# A nanobody against thioredoxin

The target is thioredoxin from Micrococcaceae.

Target sequence: MATIEVTEATFPETIETNDIVFVDFWAEWCGPCKQFAPVYDAVSQKHDDITFAKVDTEAEQSLAAAAGITSIPTLMAFREKVLVFSQPGAMNATQFGELVDAVKGLDMKEVHEQVAQQQAAAQAGTPAEAPAADAPVQDEQKTN

Starting nanobody, numbered sequentially along the chain: EVQLVESGGGLVQAGGSLRLSCVASGITLSTYGTAWYRQPPGNERDWVATISDDQTYYADSVKGRFTVSRDNAKNTLYLQMNSLEPEDTATYYCWDFRGGIWGQGTLVTVSS

Folding the sequences together gives this model.
Amino acid sequence: MATIEVTEATFPETIETNDIVFVDFWAEWCGPCKQFAPVYDAVSQKHDDITFAKVDTEAEQSLAAAAGITSIPTLMAFREKVLVFSQPGAMNATQFGELVDAVKGLDMKEVHEQVAQQQAAAQAGTPAEAPAADAPVQDEQKTN
Amino acid sequence: EVQLVESGGGLVQAGGSLRLSCVASGITLSTYGTAWYRQPPGNERDWVATISDDQTYYADSVKGRFTVSRDNAKNTLYLQMNSLEPEDTATYYCWDFRGGIWGQGTLVTVSS
């Protein structure tokens, strides 16, 4: 499957509606990005079941900022809406192919259980009368 | 469970102002960027504004009228909407990059 261009407007739907999504954050001025692009494209042709997205960080500055991008290329992977991989730097076709296989091989039951445990721990400090989580409010020991 | 809860919507006359809030639980908004989107009646969802760290970004249609901000201590995203126009009528959603989730939305209706 060919790669797709993704924008700030389309990014949430892309993550929501596809099981596995890779995202290549790139820019035209970036030499290593241009070296990675043919690798990204070639691997994408081998995986019809995976969405390979590309984000032009010059055109999509708000999305790049939201993703915390500080260097390019950066490759991210989402599976079942969970960010499971984020790493700056280009990689060769063998490395990327191995990464794709690793993401496909994740135990997503375990991943979702870990996410649920993290969410439950964050919520545990918010009973009915507790202050908002992680808030150094003026009434810190007082209830509402 | 990660939740995003929007509030502050309502009916307002053109030229008026509203302030929307989005309270997050189960996720910390300060880790990645967060954004406001809106869905006008019968139309697709459009991007409105994004904040990441202290950097803000706006769709052209709202620049100079809307201000996005975030209170990390309260884990809350805000959208101050001024000089509202009938085309701003929509359900407004907050969205978080890391969580990949939407809130339930809050309806804003701008009458002429």
């Amino acid at each position: 499957m060919a790669t797709i261009e993704v924008t700030e407007a389309t990014f949430p739907e892309t993550i929501e509606t596809n099981d596995i999504v890779f995202v290549d954050f790139w820019a035209e001025w970036c030499g290593p990005c241009k070296q990675f692009a043919p690798v990204y494209d070639a691997v994408s042709q081998k995986h019809d079941d995976i969405t390979f997205a590309k984000v032009d960080t010059e055109a999509e500055q708000s999305l790049a900022a939201a993703a915390g991008i500080t260097s390019i290329p950066t490759l991210m992977a989402f599976r079942e809406k969970v960010l499971v991989f984020s790493q700056p730097g280009a990689m060769n076709a063998t490395q990327f192919g191995e990464l794709v296989d690793a993401v496909k091989g994740l135990d997503m039951k375990e991943v979702h259980e870990q996410v649920a445990q993290q969410q439950a721990a964050a919520q545990a400090g918010t009973p009915a009368e507790a202050p908002a989580a992680d808030a150094p409010v003026q009434d810190e020991q007082k209830t509402n | 469970e990660v939740q995003l809860v929007e509030s502050g919507g309502g009916l307002v006359q053109a030229g008026g102002s509203l302030r929307l809030s989005c309270v997050a639980s189960g996720i910390t908004l300060s880790t990645y960027g967060t954004a406001w989107y809106r869905q006008p009646p019968g139309n697709e969802r459009d991007w409105v504004a994004t904040i990441s760290d202290d950097q803000t970004y706006y769709a052209d249609s709202v620049k100079g009228r809307f201000t996005v901000s975030r209170d990390n201590a309260k884990n809350t995203l805000y959208l101050q909407m001024n000089s509202l126009e009938p085309e701003d009528t929509a359900t407004y959603y907050c969205w978080d990059f890391r969580g990949g989730i939407w809130g339930q939305g809050t309806l804003v209706t701008v009458s002429s």

Every structure and binding effect described here was predicted by computation rather than measured.

## 1. F97→Y

The swap F97→Y, in the binder's CDR3, gave a large predicted loss. F97 had nestled among the target's F11, L63, A66, A67, M76 and F78, whereas the variant had no reliable pose. An added hydroxyl may have been hard to accommodate among these nonpolar groups in this design.

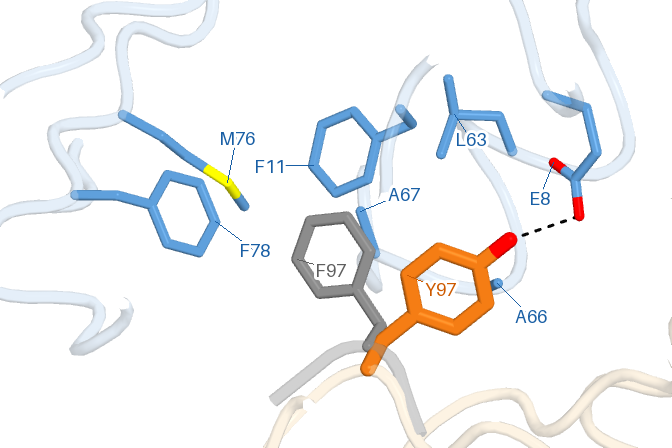
F97→Y near target F11, L63, A66 and F78, with the old side chain gray, the new one orange and target residues blue. The close-ups each come from a single predicted structure, whose polar contacts are dashed; the discussion ignores those that don't recur across predictions.

## 2. F97→I

With F97→I, the nanobody was predicted to bind much more weakly. Its position on the target became uncertain. Isoleucine is hydrophobic too, but its shorter, branched side chain probably could not span the patch as a ring did.

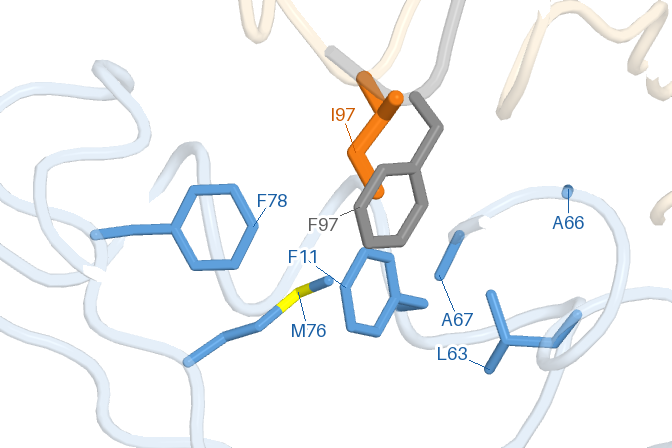
F97→I with target F11, L63, A66, M76 and F78.

## 3. W95→M

W95→M, also in CDR3, was predicted to impair binding severely. The tryptophan had rested against F11 and P12 in a target helix, and methionine yielded no dependable model of the complex. A flexible chain is likely a poor substitute for a broad, rigid ring.

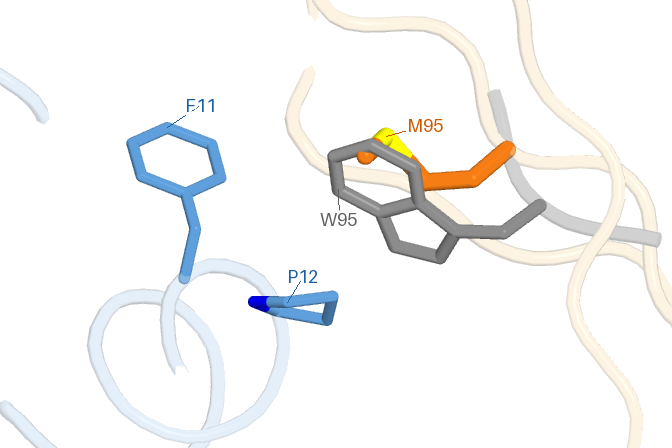
W95→M beside target F11 and P12.

## 4. Y57→E

A large predicted loss followed Y57→E in CDR2. The tyrosine had lain along the target's helical Q61, S62 and A65; with glutamate, no binding mode was clear. The swap gave up a flat packing surface, a plausible cause of the loss.

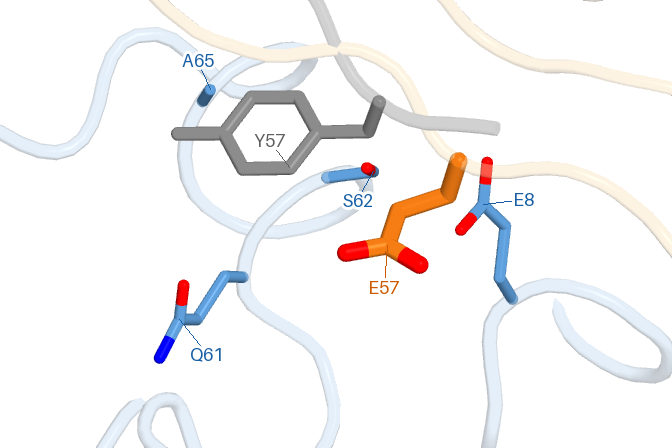
Y57→E with target E8, Q61, S62 and A65.

## 5. W95→F

The W95→F variant was predicted to bind far more weakly. It could not be placed with confidence. Aromatic character alone was apparently insufficient against the target's F11 and P12, perhaps because a single ring covers less surface.

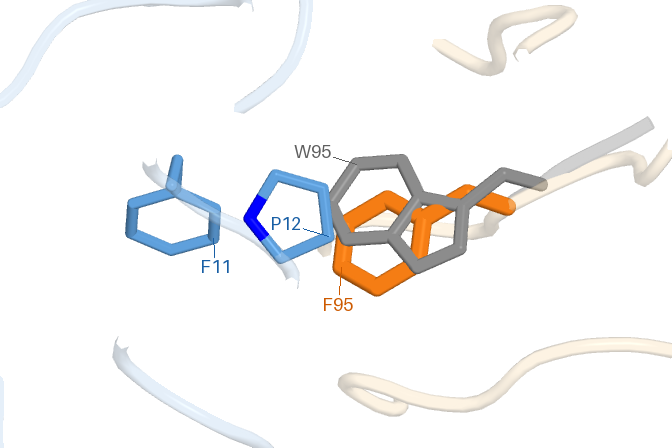
W95→F next to target F11 and P12.

## 6. G33→A

G33→A, in CDR1, brought a steep predicted loss. The glycine had made a backbone-to-backbone hydrogen bond with the target's A66, while the variant's pose was unresolved. Where main chains approach so closely, even a methyl group may be too much.

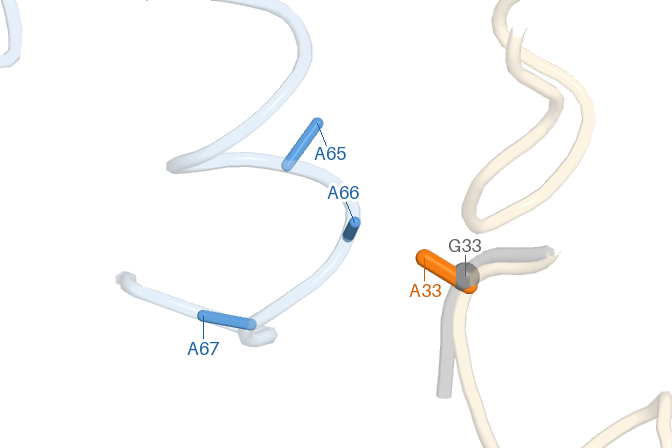
G33→A, laid onto the earlier design's pose, with target A65, A66 and A67.

## 7. Y57→R

Y57→R was predicted to impair binding greatly. No trustworthy arrangement replaced the tyrosine's packing on the target's Q61, S62 and A65. Both charges had now fared poorly, which pointed to the missing ring more than to electrostatics.

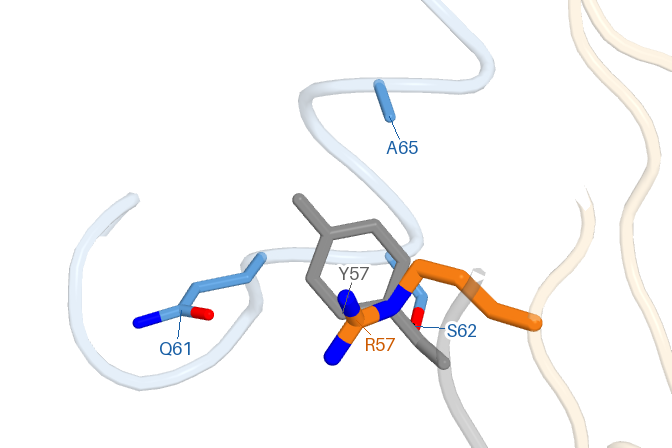
Y57→R alongside target Q61, S62 and A65.

## 8. T50→H

For T50→H in CDR2, the result was a large predicted loss. Threonine had donated a hydrogen bond to the target's E8, and the histidine variant found no convincing pose. Histidine can form such bonds, but its bulkier ring probably could not reproduce the hydroxyl's geometry.

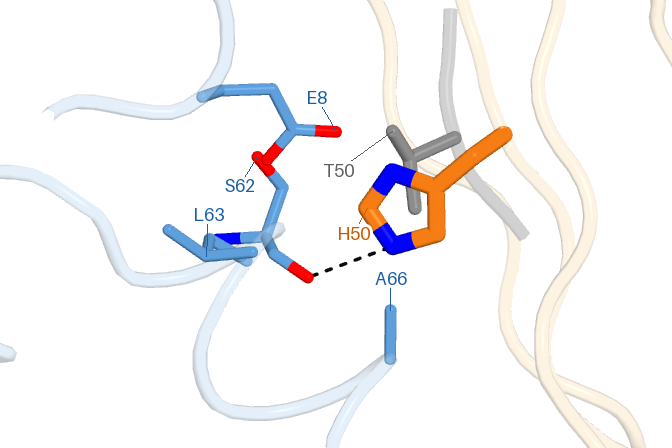
T50→H with target E8, S62, L63 and A66.

## 9. G100→L

G100→L, in CDR3, gave a predicted gain and became the best design so far. Glycine had only grazed the target's K81, whereas leucine packed against F78, K81 and V82, where a loop joins two strands. The added nonpolar contact likely outweighed the loss of binder F97's contact with target L63.

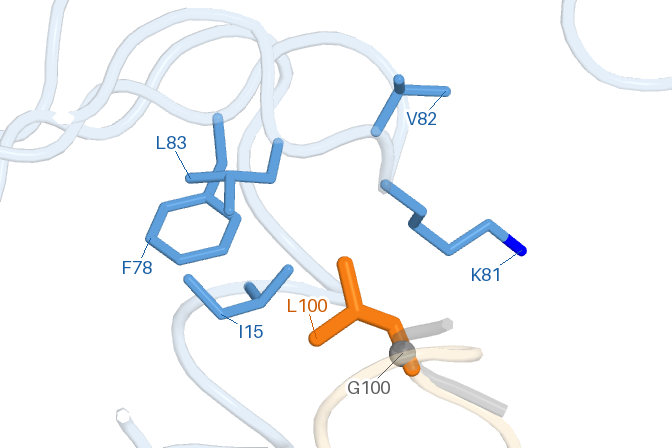
G100→L with target I15, F78, K81, V82 and L83.

## 10. W95→L

Added to the L100 design, W95→L was predicted to weaken binding sharply. The tryptophan's contacts with target F11 and P12 gave way to an uncertain pose. As with methionine and phenylalanine, a smaller hydrophobic side chain seemed unable to stand in for the indole.

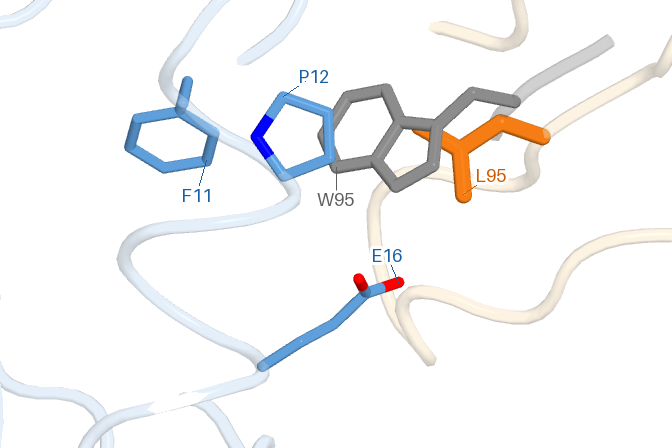
W95→L near target F11, P12 and E16.

## 11. F97→Y

With L100 present, F97→Y was predicted to improve binding, and it was kept. Phenylalanine had packed on the target's F11, A66, A67 and F78. Tyrosine retained F11 and A66, reached L63 and E8, and hydrogen-bonded to E8, while binder W95 lost touch with F11.

The same swap had given a large predicted loss in step 1, and the two variants differed only at position 100. Leucine may have seated CDR3 so that the hydroxyl could find a partner, although the contacts do not establish this.

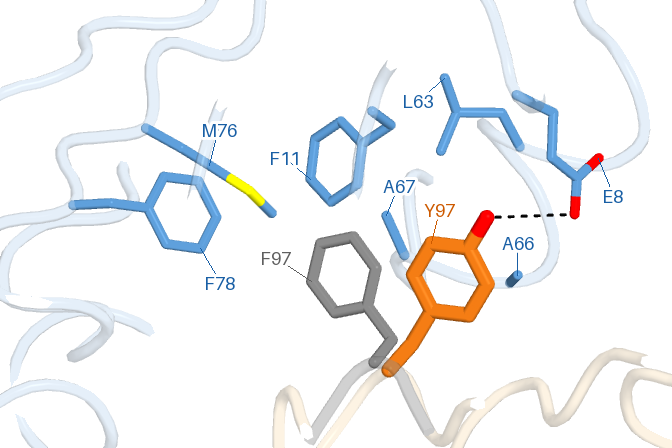
F97→Y in the L100 design, with target E8, F11, L63, A66 and F78.

## 12. G99→Y

The nanobody was predicted to bind more tightly after G99→Y in CDR3, so this swap joined L100 and Y97 in the best design so far. Glycine had made no lasting contact, but tyrosine lay against Q119 in a target helix. Elsewhere, binder T50 gained a hydrogen bond to target S62, and L100 renewed its packing on K81. The benefit may therefore have been partly indirect.

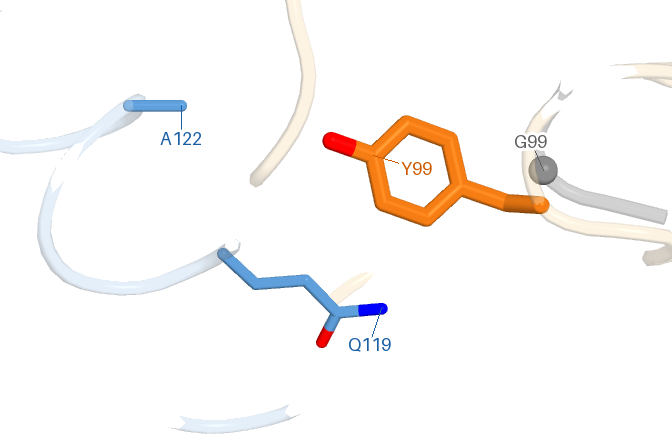
G99→Y beside target Q119 and A122.

## 13. T50→I

T50→I produced a large predicted loss. Isoleucine still touched the target's E8 and S62 but could not make threonine's hydrogen bonds to them. The binder's W47 and Y97 also lost their hydrogen bonds to E8, and W47 its packing on S62. The small hydroxyl seemed to support a whole polar network, which would fit the result with histidine too.

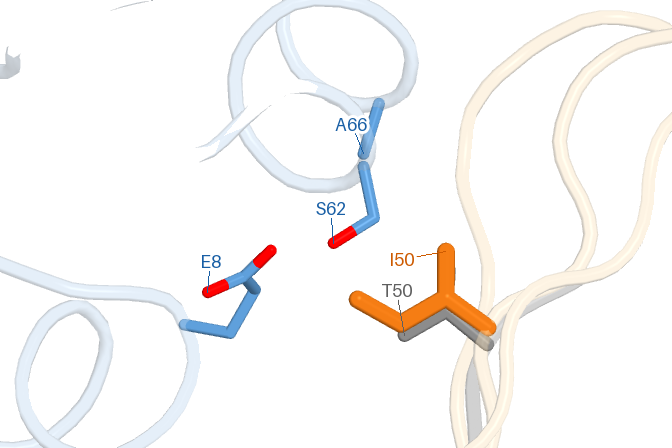
T50→I with target E8, S62 and A66.

## 14. Y57→T

With Y57→T, predicted binding was far weaker. Threonine touched and hydrogen-bonded to the target's S62 but did not reach Q61 or A65. Packing of binder W47 on S62 and of Y97 on E8 also disappeared. A new hydrogen bond apparently could not compensate for the ring's coverage of the helix.

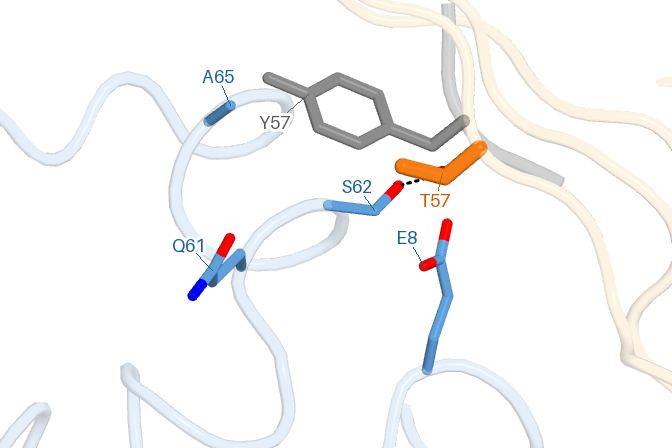
Y57→T near target E8, Q61, S62 and A65.

## 15. S52→T

S52→T, in CDR2, left predicted binding essentially unchanged and was not carried forward. Threonine kept serine's packing on the target's A65 but lost the hydrogen bond to its backbone, and the pose shifted. That bond may have been dispensable, or the shift may have offset its loss.

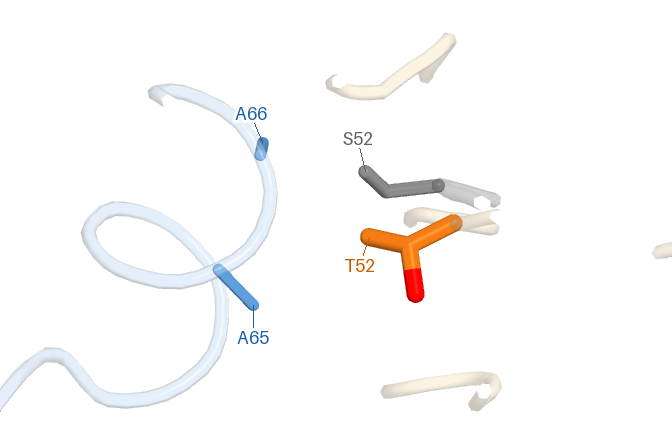
S52→T next to target A65 and A66.

## 16. G33→R

G33→R was predicted to impair binding heavily. By this stage the glycine only brushed the target's A66. Arginine packed against that residue, but binder T50 lost its hydrogen bond to S62 and Y97 its packing on E8. As with alanine, a side chain here probably crowded the interface.

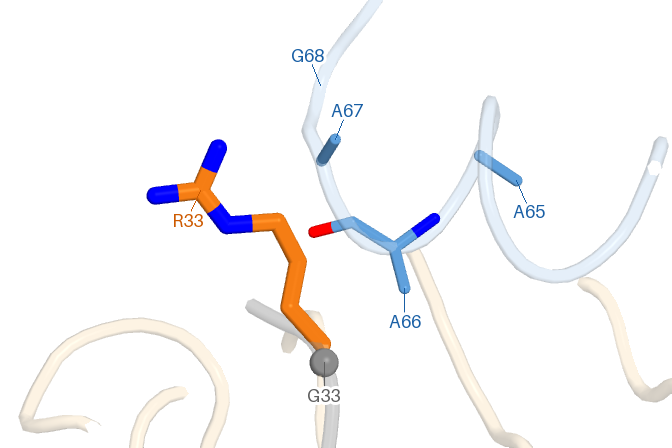
G33→R with target A65, A66, A67 and G68.

## What this target favors

The best design overall came from step 12 and carried F97→Y, G99→Y and G100→L. It was predicted to bind far more tightly than the starting nanobody, with a confidently modelled interface.

Final sequence: EVQLVESGGGLVQAGGSLRLSCVASGITLSTYGTAWYRQPPGNERDWVATISDDQTYYADSVKGRFTVSRDNAKNTLYLQMNSLEPEDTATYYCWDYRYLIWGQGTLVTVSS

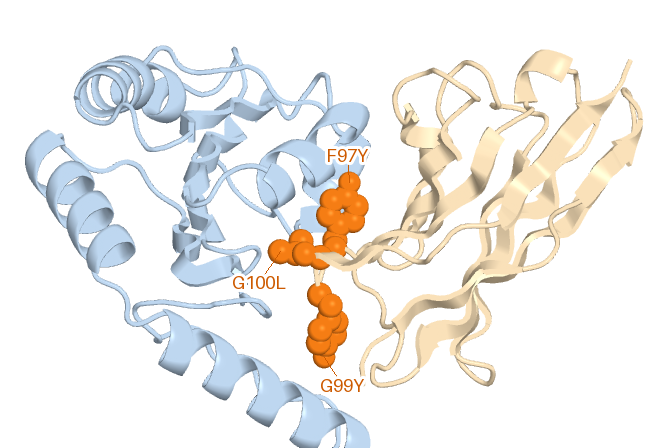
The final complex, with the target pale blue, the binder pale orange and the side chains changed by F97→Y, G99→Y and G100→L as orange spheres.

The predictions favor a binder that surrounds the target's E8 with hydrogen-bond donors. The binder's W47, T50 and Y97 filled this role, while Y37 bonded to the E8 backbone. Position 50 suited a small hydroxyl-bearing side chain, and position 97 needed an aromatic ring against target F11, L63 and A66, with tyrosine preferred only once L100 was present.

Broad rings carried much of the remaining interface: binder W95 on target P12, Y57 along Q61, S62 and A65, and the untested W102 on P12 and E16. Predicted gains came from giving two CDR3 glycines side chains that reached more of the target, leucine at 100 against F78 and K81 and tyrosine at 99 against Q119. Position 52 tolerated serine or threonine.

The predictions argue against adding a side chain at binder position 33, shrinking W95, removing the ring at 57 or 97, or replacing T50 with a bulkier or nonpolar residue.